Researcher: The target is 7-cyano-7-deazaguanine synthase from a Candidatus Aminicenantes bacterium: MKSPAAVVLFSGGLDSTTALYWALERFGSAAALTFSYEQTHGVEVEAARRVAAHVGVEWRLLNLPLGGWVKSALVGDGKEIPESLADSRKTSSVPPTYVPFRNGIFLSLAAAWAESRQIFHLVTGFNRIDTPDYPDTTMEFAARMEAAINAGTAVRQMRRRFQIHLPLVKLSKKMIVQLGLYLGADYSRSISCYRGGEVPCRRCASCESRFQAFAQLGLEDPLVTRLKKEGRYELGIGG

The starting nanobody, numbered sequentially, is: EVQLVESGGGVVQPGGSLRLSCVASRITIRRNDMAWYRQTPGNQRDWLATIVTNGIIAYADSVKGRFTVSRDNAKNTVYLQMNSLRPEDTALYYCRDEFNDYWGQGTLVTVSS

Predicted starting complex, target first:
Amino acid sequence: MKSPAAVVLFSGGLDSTTALYWALERFGSAAALTFSYEQTHGVEVEAARRVAAHVGVEWRLLNLPLGGWVKSALVGDGKEIPESLADSRKTSSVPPTYVPFRNGIFLSLAAAWAESRQIFHLVTGFNRIDTPDYPDTTMEFAARMEAAINAGTAVRQMRRRFQIHLPLVKLSKKMIVQLGLYLGADYSRSISCYRGGEVPCRRCASCESRFQAFAQLGLEDPLVTRLKKEGRYELGIGG
Amino acid sequence: EVQLVESGGGVVQPGGSLRLSCVASRITIRRNDMAWYRQTPGNQRDWLATIVTNGIIAYADSVKGRFTVSRDNAKNTVYLQMNSLRPEDTALYYCRDEFNDYWGQGTLVTVSS
């Protein structure tokens, strides 16, 4: 059995599903790597597993205790903040589940796993919408991570070179859907809701962004289509 | 040796139009994302537009509605149609193969009144 040609950072959402199909078309084979940490819902992990199984790719889950650990390290003045509860709420504008430098952590772990498997392509679902607020999703960040990974692994002795791919980094959500449909992506089991449920809450930013992407294309979201057929989608009720 | 060669630059009046071409050799551009960038002296290269393998095109806000990208796979060529040109569009324009990270040498566009 041949080793996969690429490792895809894979959450099972719309963007990472598109990146997975991109990797399959470009490289012929891929493995999907899913990260679970304190705030990751079991529904999201199961959705990622099911999408990977449906696509027919190797799937690996890594469980990481990052939420509480990283929060403690990065609370603003976490070196002796005054005990005021009001100040604590103001200084914690970052949610307790926020994991600073998350994609740097994920890329480092993905590189280690990929090197052990002699895989030298890492594929991300980084996109244009995240870039303004998330410095660990930029082309510049990815280029510097790539340089560090190549310097810190045995690839020079192997006469090989890691590449980090960002096929979606310039694309809007609409364009991501267009690309995915062109690649034959099946979004019917991908989950994007921040609440972590299979049924979209239709209130969070992720649900709205996904809805608008399909609406702008004049299409019904295949997830919604499937849920309607299963009697699990409420028509006409705000939610 | 892989080469991307831009052409079609020149001097044009404000409100005018130019069409740039980027011809690739030793690679086939059909399956690659191709992009246009521009650079003014002392500044970083600015992304303008990317044509994706499926034919959709992402544009930077600064040029959306004025610039159009197209691709002719038979000629292994990407085009940038620039309309309603402004003095601030004066720059050195580059073509890039985003998948393989190849850059052209650039073609100069000057918009002056």

Modeller: All structures and effects on binding here are computed, not measured.

Researcher: What does N54T+I56V+F99H do to the starting design, our initial reference?

Modeller: It ranks far worse, with no reliable placement. Originally, the binder's CDR2 residues N54 and I56 cover the target's M175, Q178, L179 and Y182, while F99 in CDR3 rests against target W22, R26 and F27. Histidine may be too polar for that aromatic patch, but any of the edits could be responsible.

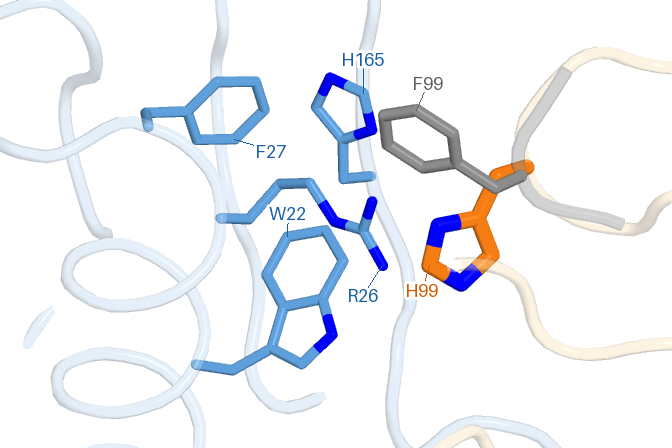
F99H overlaid on the earlier pose near W22, R26, F27 and H165, with old side chains gray, new ones orange and target residues blue. Dashes in these pictures mark polar contacts in a single prediction; some don't hold up in repeat predictions, and the text doesn't count them.

Researcher: And R31W, in CDR1?

Modeller: Binding is predicted to weaken sharply, and the pose becomes uncertain. R31 forms a salt bridge with target E25 and a hydrogen bond to its backbone. Tryptophan cannot replace the charge, and its bulk may also interfere.

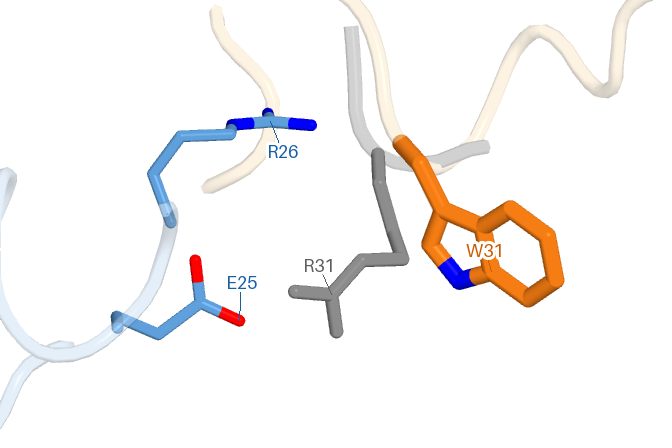
R31W overlaid on the earlier pose near target E25 and R26.

Researcher: What about F99Y alone?

Modeller: It ranks far worse, without a dependable pose. Tyrosine adds only a hydroxyl, so I infer that the site around target W22 and F27 lacks room or a partner for it.

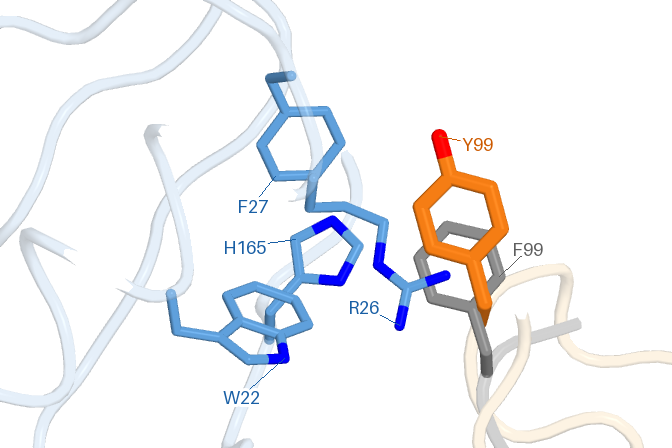
F99Y beside target W22, R26, F27 and H165.

Researcher: How does V52Y+T53V+F99D fare?

Modeller: Far worse in the ranking, with no trustworthy arrangement. In CDR2, V52 contacts target L179, and T53 only grazes the surface. Aspartate replaces F99's ring with a charge that is probably costly to bury, although the edits aren't separated.

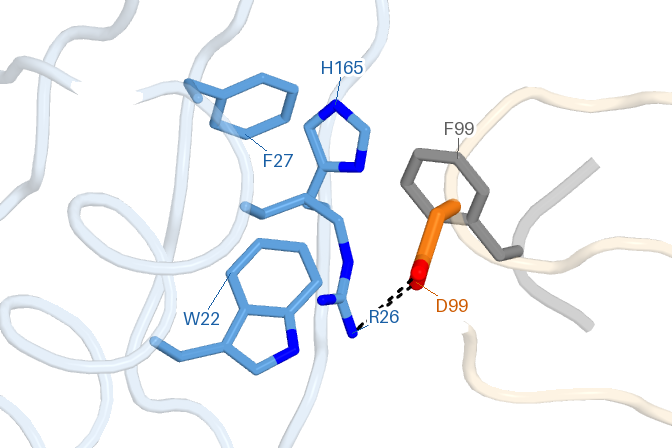
F99D beside target W22, R26, F27 and H165.

Researcher: And V52M+I56V+F99A?

Modeller: The prediction is much weaker binding and an unresolved pose. All three positions stay nonpolar, but alanine cannot cover target W22 and F27, and valine offers M175 less surface. Lost packing is a plausible cause.

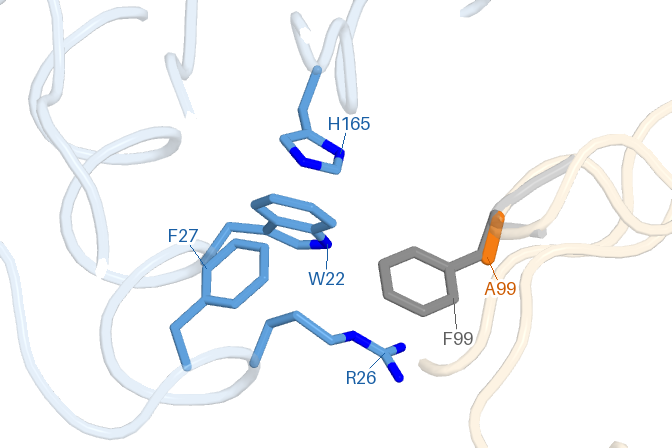
F99A overlaid on the earlier pose near target W22, R26, F27 and H165.

Researcher: What happens with D101N, in CDR3?

Modeller: It ranks far better and becomes the reference. D101 has no persistent target contact, and asparagine only brushes target Q163, while binder Y37 loses its hydrogen bond to target K170. That hardly explains the gain. Removing the charge may help the loop settle, since F99 now also contacts target H165 and hydrogen-bonds through its backbone to Q163.

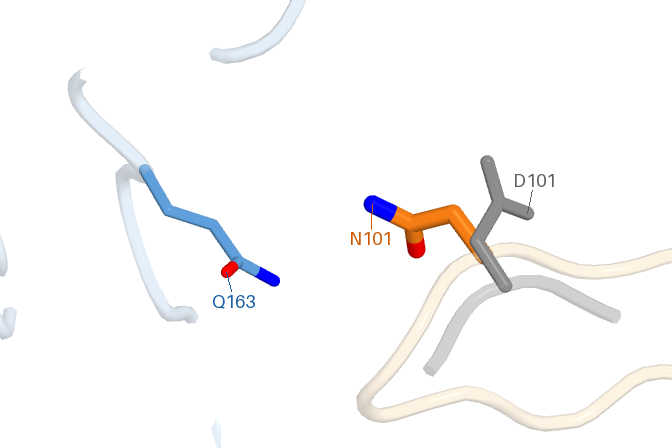
D101N beside target Q163.

Researcher: On that background, what about N32G+I56K+F99Y?

Modeller: This ranks far worse and cannot be placed with confidence. Glycine removes the CDR1 side chain that hydrogen-bonds to target R26, and lysine brings charge toward the nonpolar M175 and L179. Either could add to the cost F99Y shows alone.

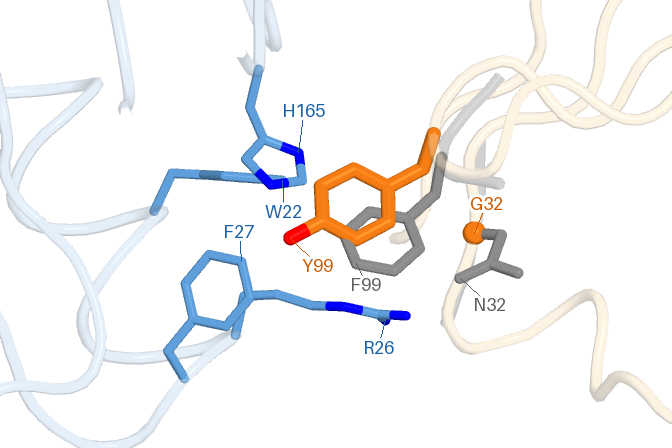
F99Y and N32G overlaid on the earlier pose near target W22, R26, F27 and H165.

Researcher: And T28S+N54A+I57L?

Modeller: The set is predicted to strengthen binding and is carried forward. Position 28 in CDR1 stays out of contact, and 57 in CDR2 skims target M175 either way. A54 keeps target Y182 but gives up L179. Shedding a polar amide there may help, though no edit can be credited individually.

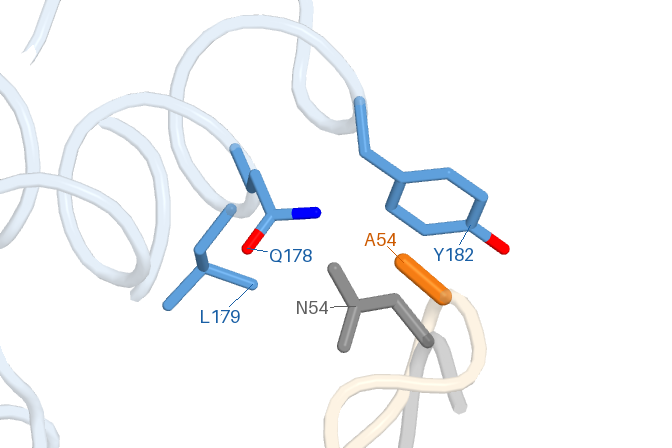
N54A beside target Q178, L179 and Y182.

Researcher: What comes of T53V+I56Q+Y59D?

Modeller: A far worse rank and no credible pose. Glutamine puts a polar group where I56 meets target M175 and L179, which probably suits them poorly. Y59 bonds to target R128 through its backbone, so the effect of replacing its ring is unclear, as is that of changing the peripheral T53.

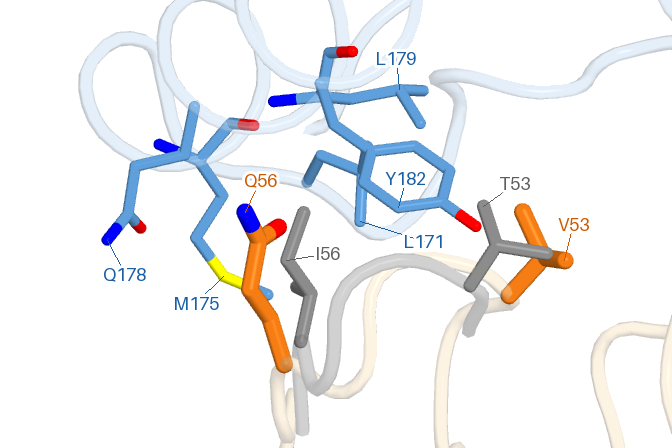
I56Q and T53V near target L171, M175, Q178, L179 and Y182.

Researcher: How about N32D+T53S+F99Y?

Modeller: It ranks far worse, even though D32 turns the hydrogen bond with target R26 into a salt bridge. S53 is marginal, like T53. Y99 keeps its other partners but loses target W22, which may be why tyrosine fares badly.

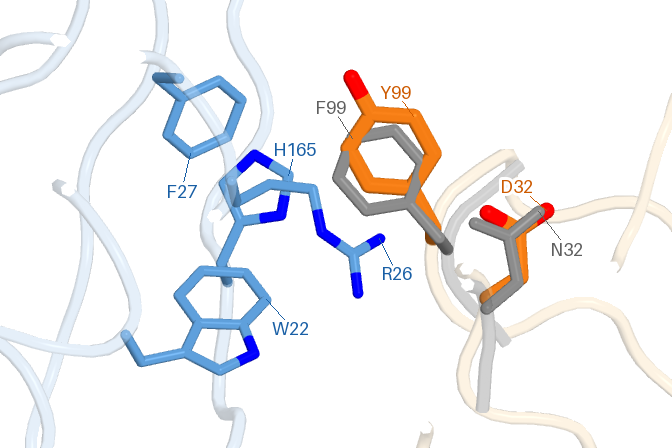
F99Y and N32D near target W22, R26, F27 and H165.

Researcher: And R30S, in CDR1?

Modeller: Predicted binding is essentially unchanged, so the reference stays. Neither side chain makes lasting contact with the target, which probably explains the tolerance.

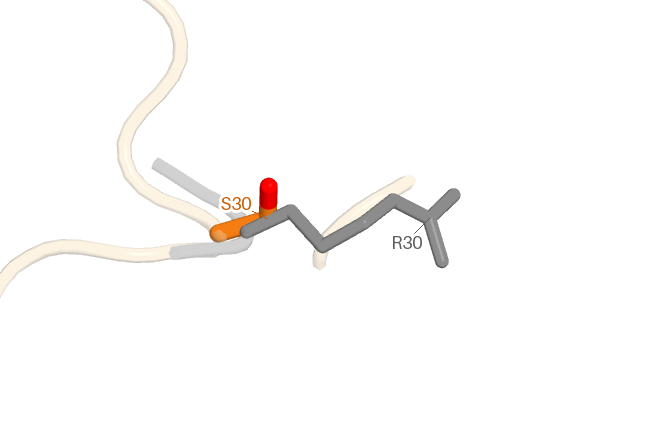
R30S, with no target residue close enough to draw.

Researcher: What does A54L+A58L+F99Y give?

Modeller: Much weaker predicted binding, with the placement in doubt. The leucines add bulk in CDR2, where A54 meets target Y182 and A58 meets M175. F99Y could account for the drop by itself, so we learn little about them.

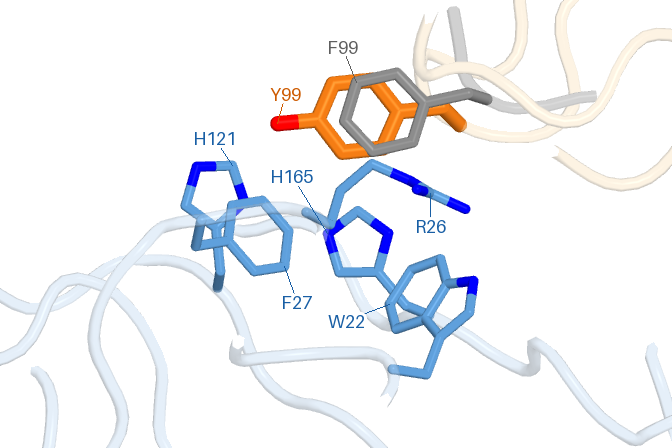
F99Y beside target W22, R26, F27, H121 and H165.

Researcher: And I56L+Y59I+F99Y?

Modeller: That ranks far worse, with no settled pose. Leucine changes the branching against target M175 and L179, and isoleucine could in principle keep the backbone bond to R128. F99Y again obscures their effects.

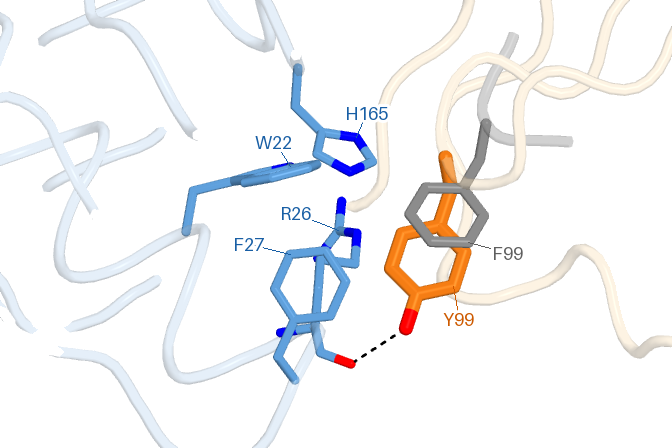
F99Y near target W22, R26, F27 and H165.

Researcher: What about T50L+T53A+I56V, all in CDR2?

Modeller: Binding is predicted to weaken greatly. L50 leans on target K170, which threonine only grazes. A53 gives up a faint contact with L179, and V56 loses Q178. The added bulk may crowd K170, or the smaller residues may fit loosely, but the contacts don't decide it.

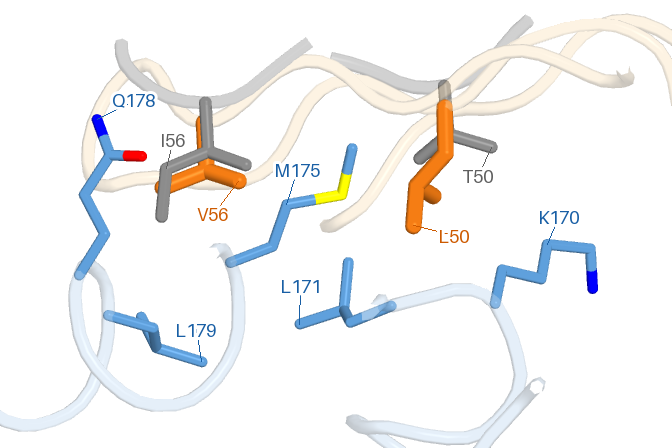
I56V and T50L near target K170, L171, M175, Q178 and L179.

Researcher: And the reversions S28T+L57I+N101D?

Modeller: They rank worse. Contacts at 28 and 57 are unchanged, and D101 loses the light touch on target Q163. Binder T53 and A58 gain contacts with target Y182 and K170 respectively, without compensating. Given the earlier D101N result, the restored charge is the likeliest cause.

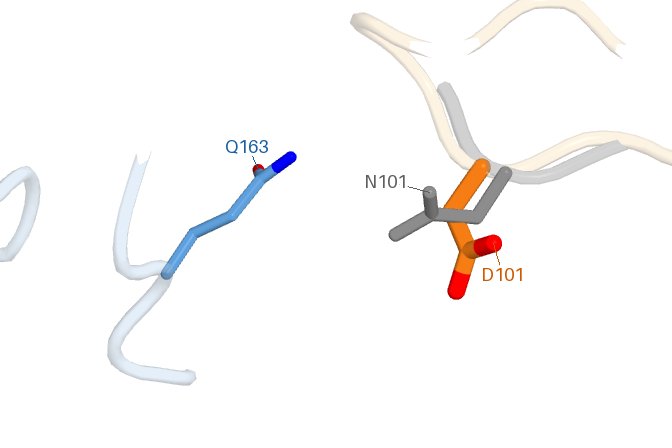
N101D beside target Q163.

Researcher: How does T53D+L57T+F99M compare?

Modeller: It ranks far worse. D53 reaches target Y182 but puts negative charge near E25. M99 keeps target W22 and R26 while losing F27 and H165, and T57 remains peripheral. Binder R31 and N32 also lose hydrogen bonds to E25's backbone and R26. Repulsion and the missing ring may both contribute.

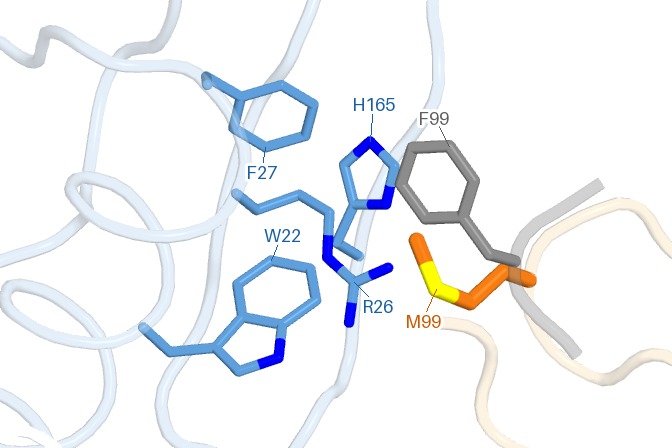
F99M beside target W22, R26, F27 and H165.

Researcher: And V52F+L57I+A58I?

Modeller: This is predicted to strengthen binding and becomes the reference. V52 only skims target L171 and L179, whereas F52 sits against W22 and L179. I58 extends from M175 alone to L171 and L179, while I57 loses steady contact.

The pose shifts. Binder D33 gains a hydrogen bond to target W22, and framework W47 reaches L171 and M175. Binder I56 leaves M175, and R31 loses both bonds to E25. Fuller nonpolar coverage plausibly outweighs those losses, though the edits share the credit.

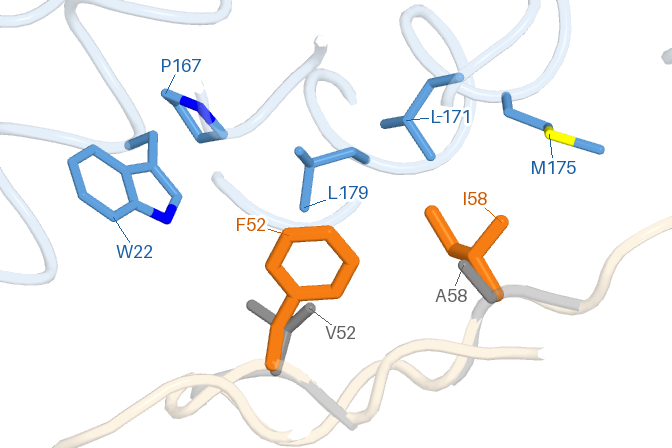
A58I and V52F, with the old binder overlaid on the new pose, near target W22, P167, L171, M175 and L179.

Researcher: Which design is best overall?

Modeller: That one, T28S+V52F+N54A+A58I+D101N, which ranks far better than the start and has a confidently predicted interface: EVQLVESGGGVVQPGGSLRLSCVASRISIRRNDMAWYRQTPGNQRDWLATIFTAGIIIYADSVKGRFTVSRDNAKNTVYLQMNSLRPEDTALYYCRDEFNNYWGQGTLVTVSS

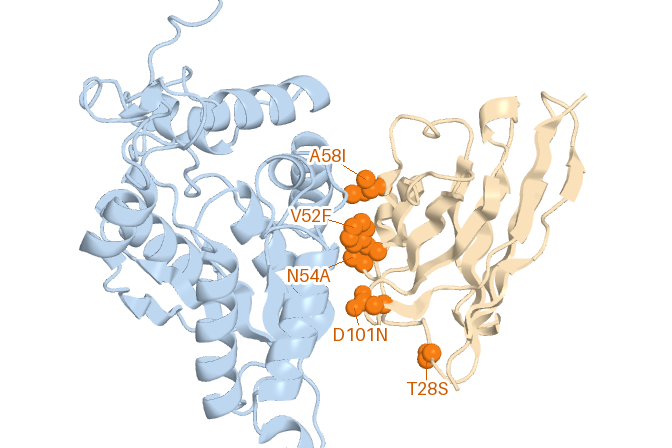
The final complex, with the target pale blue, the binder pale orange and side chains differing from the start as orange spheres.

Researcher: What does this target want from a binder?

Modeller: The predictions favor phenylalanine at binder position 99, against target R26, F27 and H165, and neutral asparagine over aspartate at 101. They also favor nonpolar coverage of target W22, L171, M175, L179 and Y182, supplied by binder W47, F52, I56, I58 and a small A54, though those choices are not tested singly.

Polar contacts complete the modelled interface: binder D33 with target W22, Y37 with K170, D61 with K174, and R31's backbone with R26. R31's salt bridge appears dispensable in the final pose, while position 30 tolerates serine.

The clearest edits to avoid are F99Y and, in the starting pose, R31W. Every design replacing F99 or I56 ranks far worse, although the evidence for I56 comes only from combinations. Negative charge near target E25 also looks unfavorable, with the same caveat.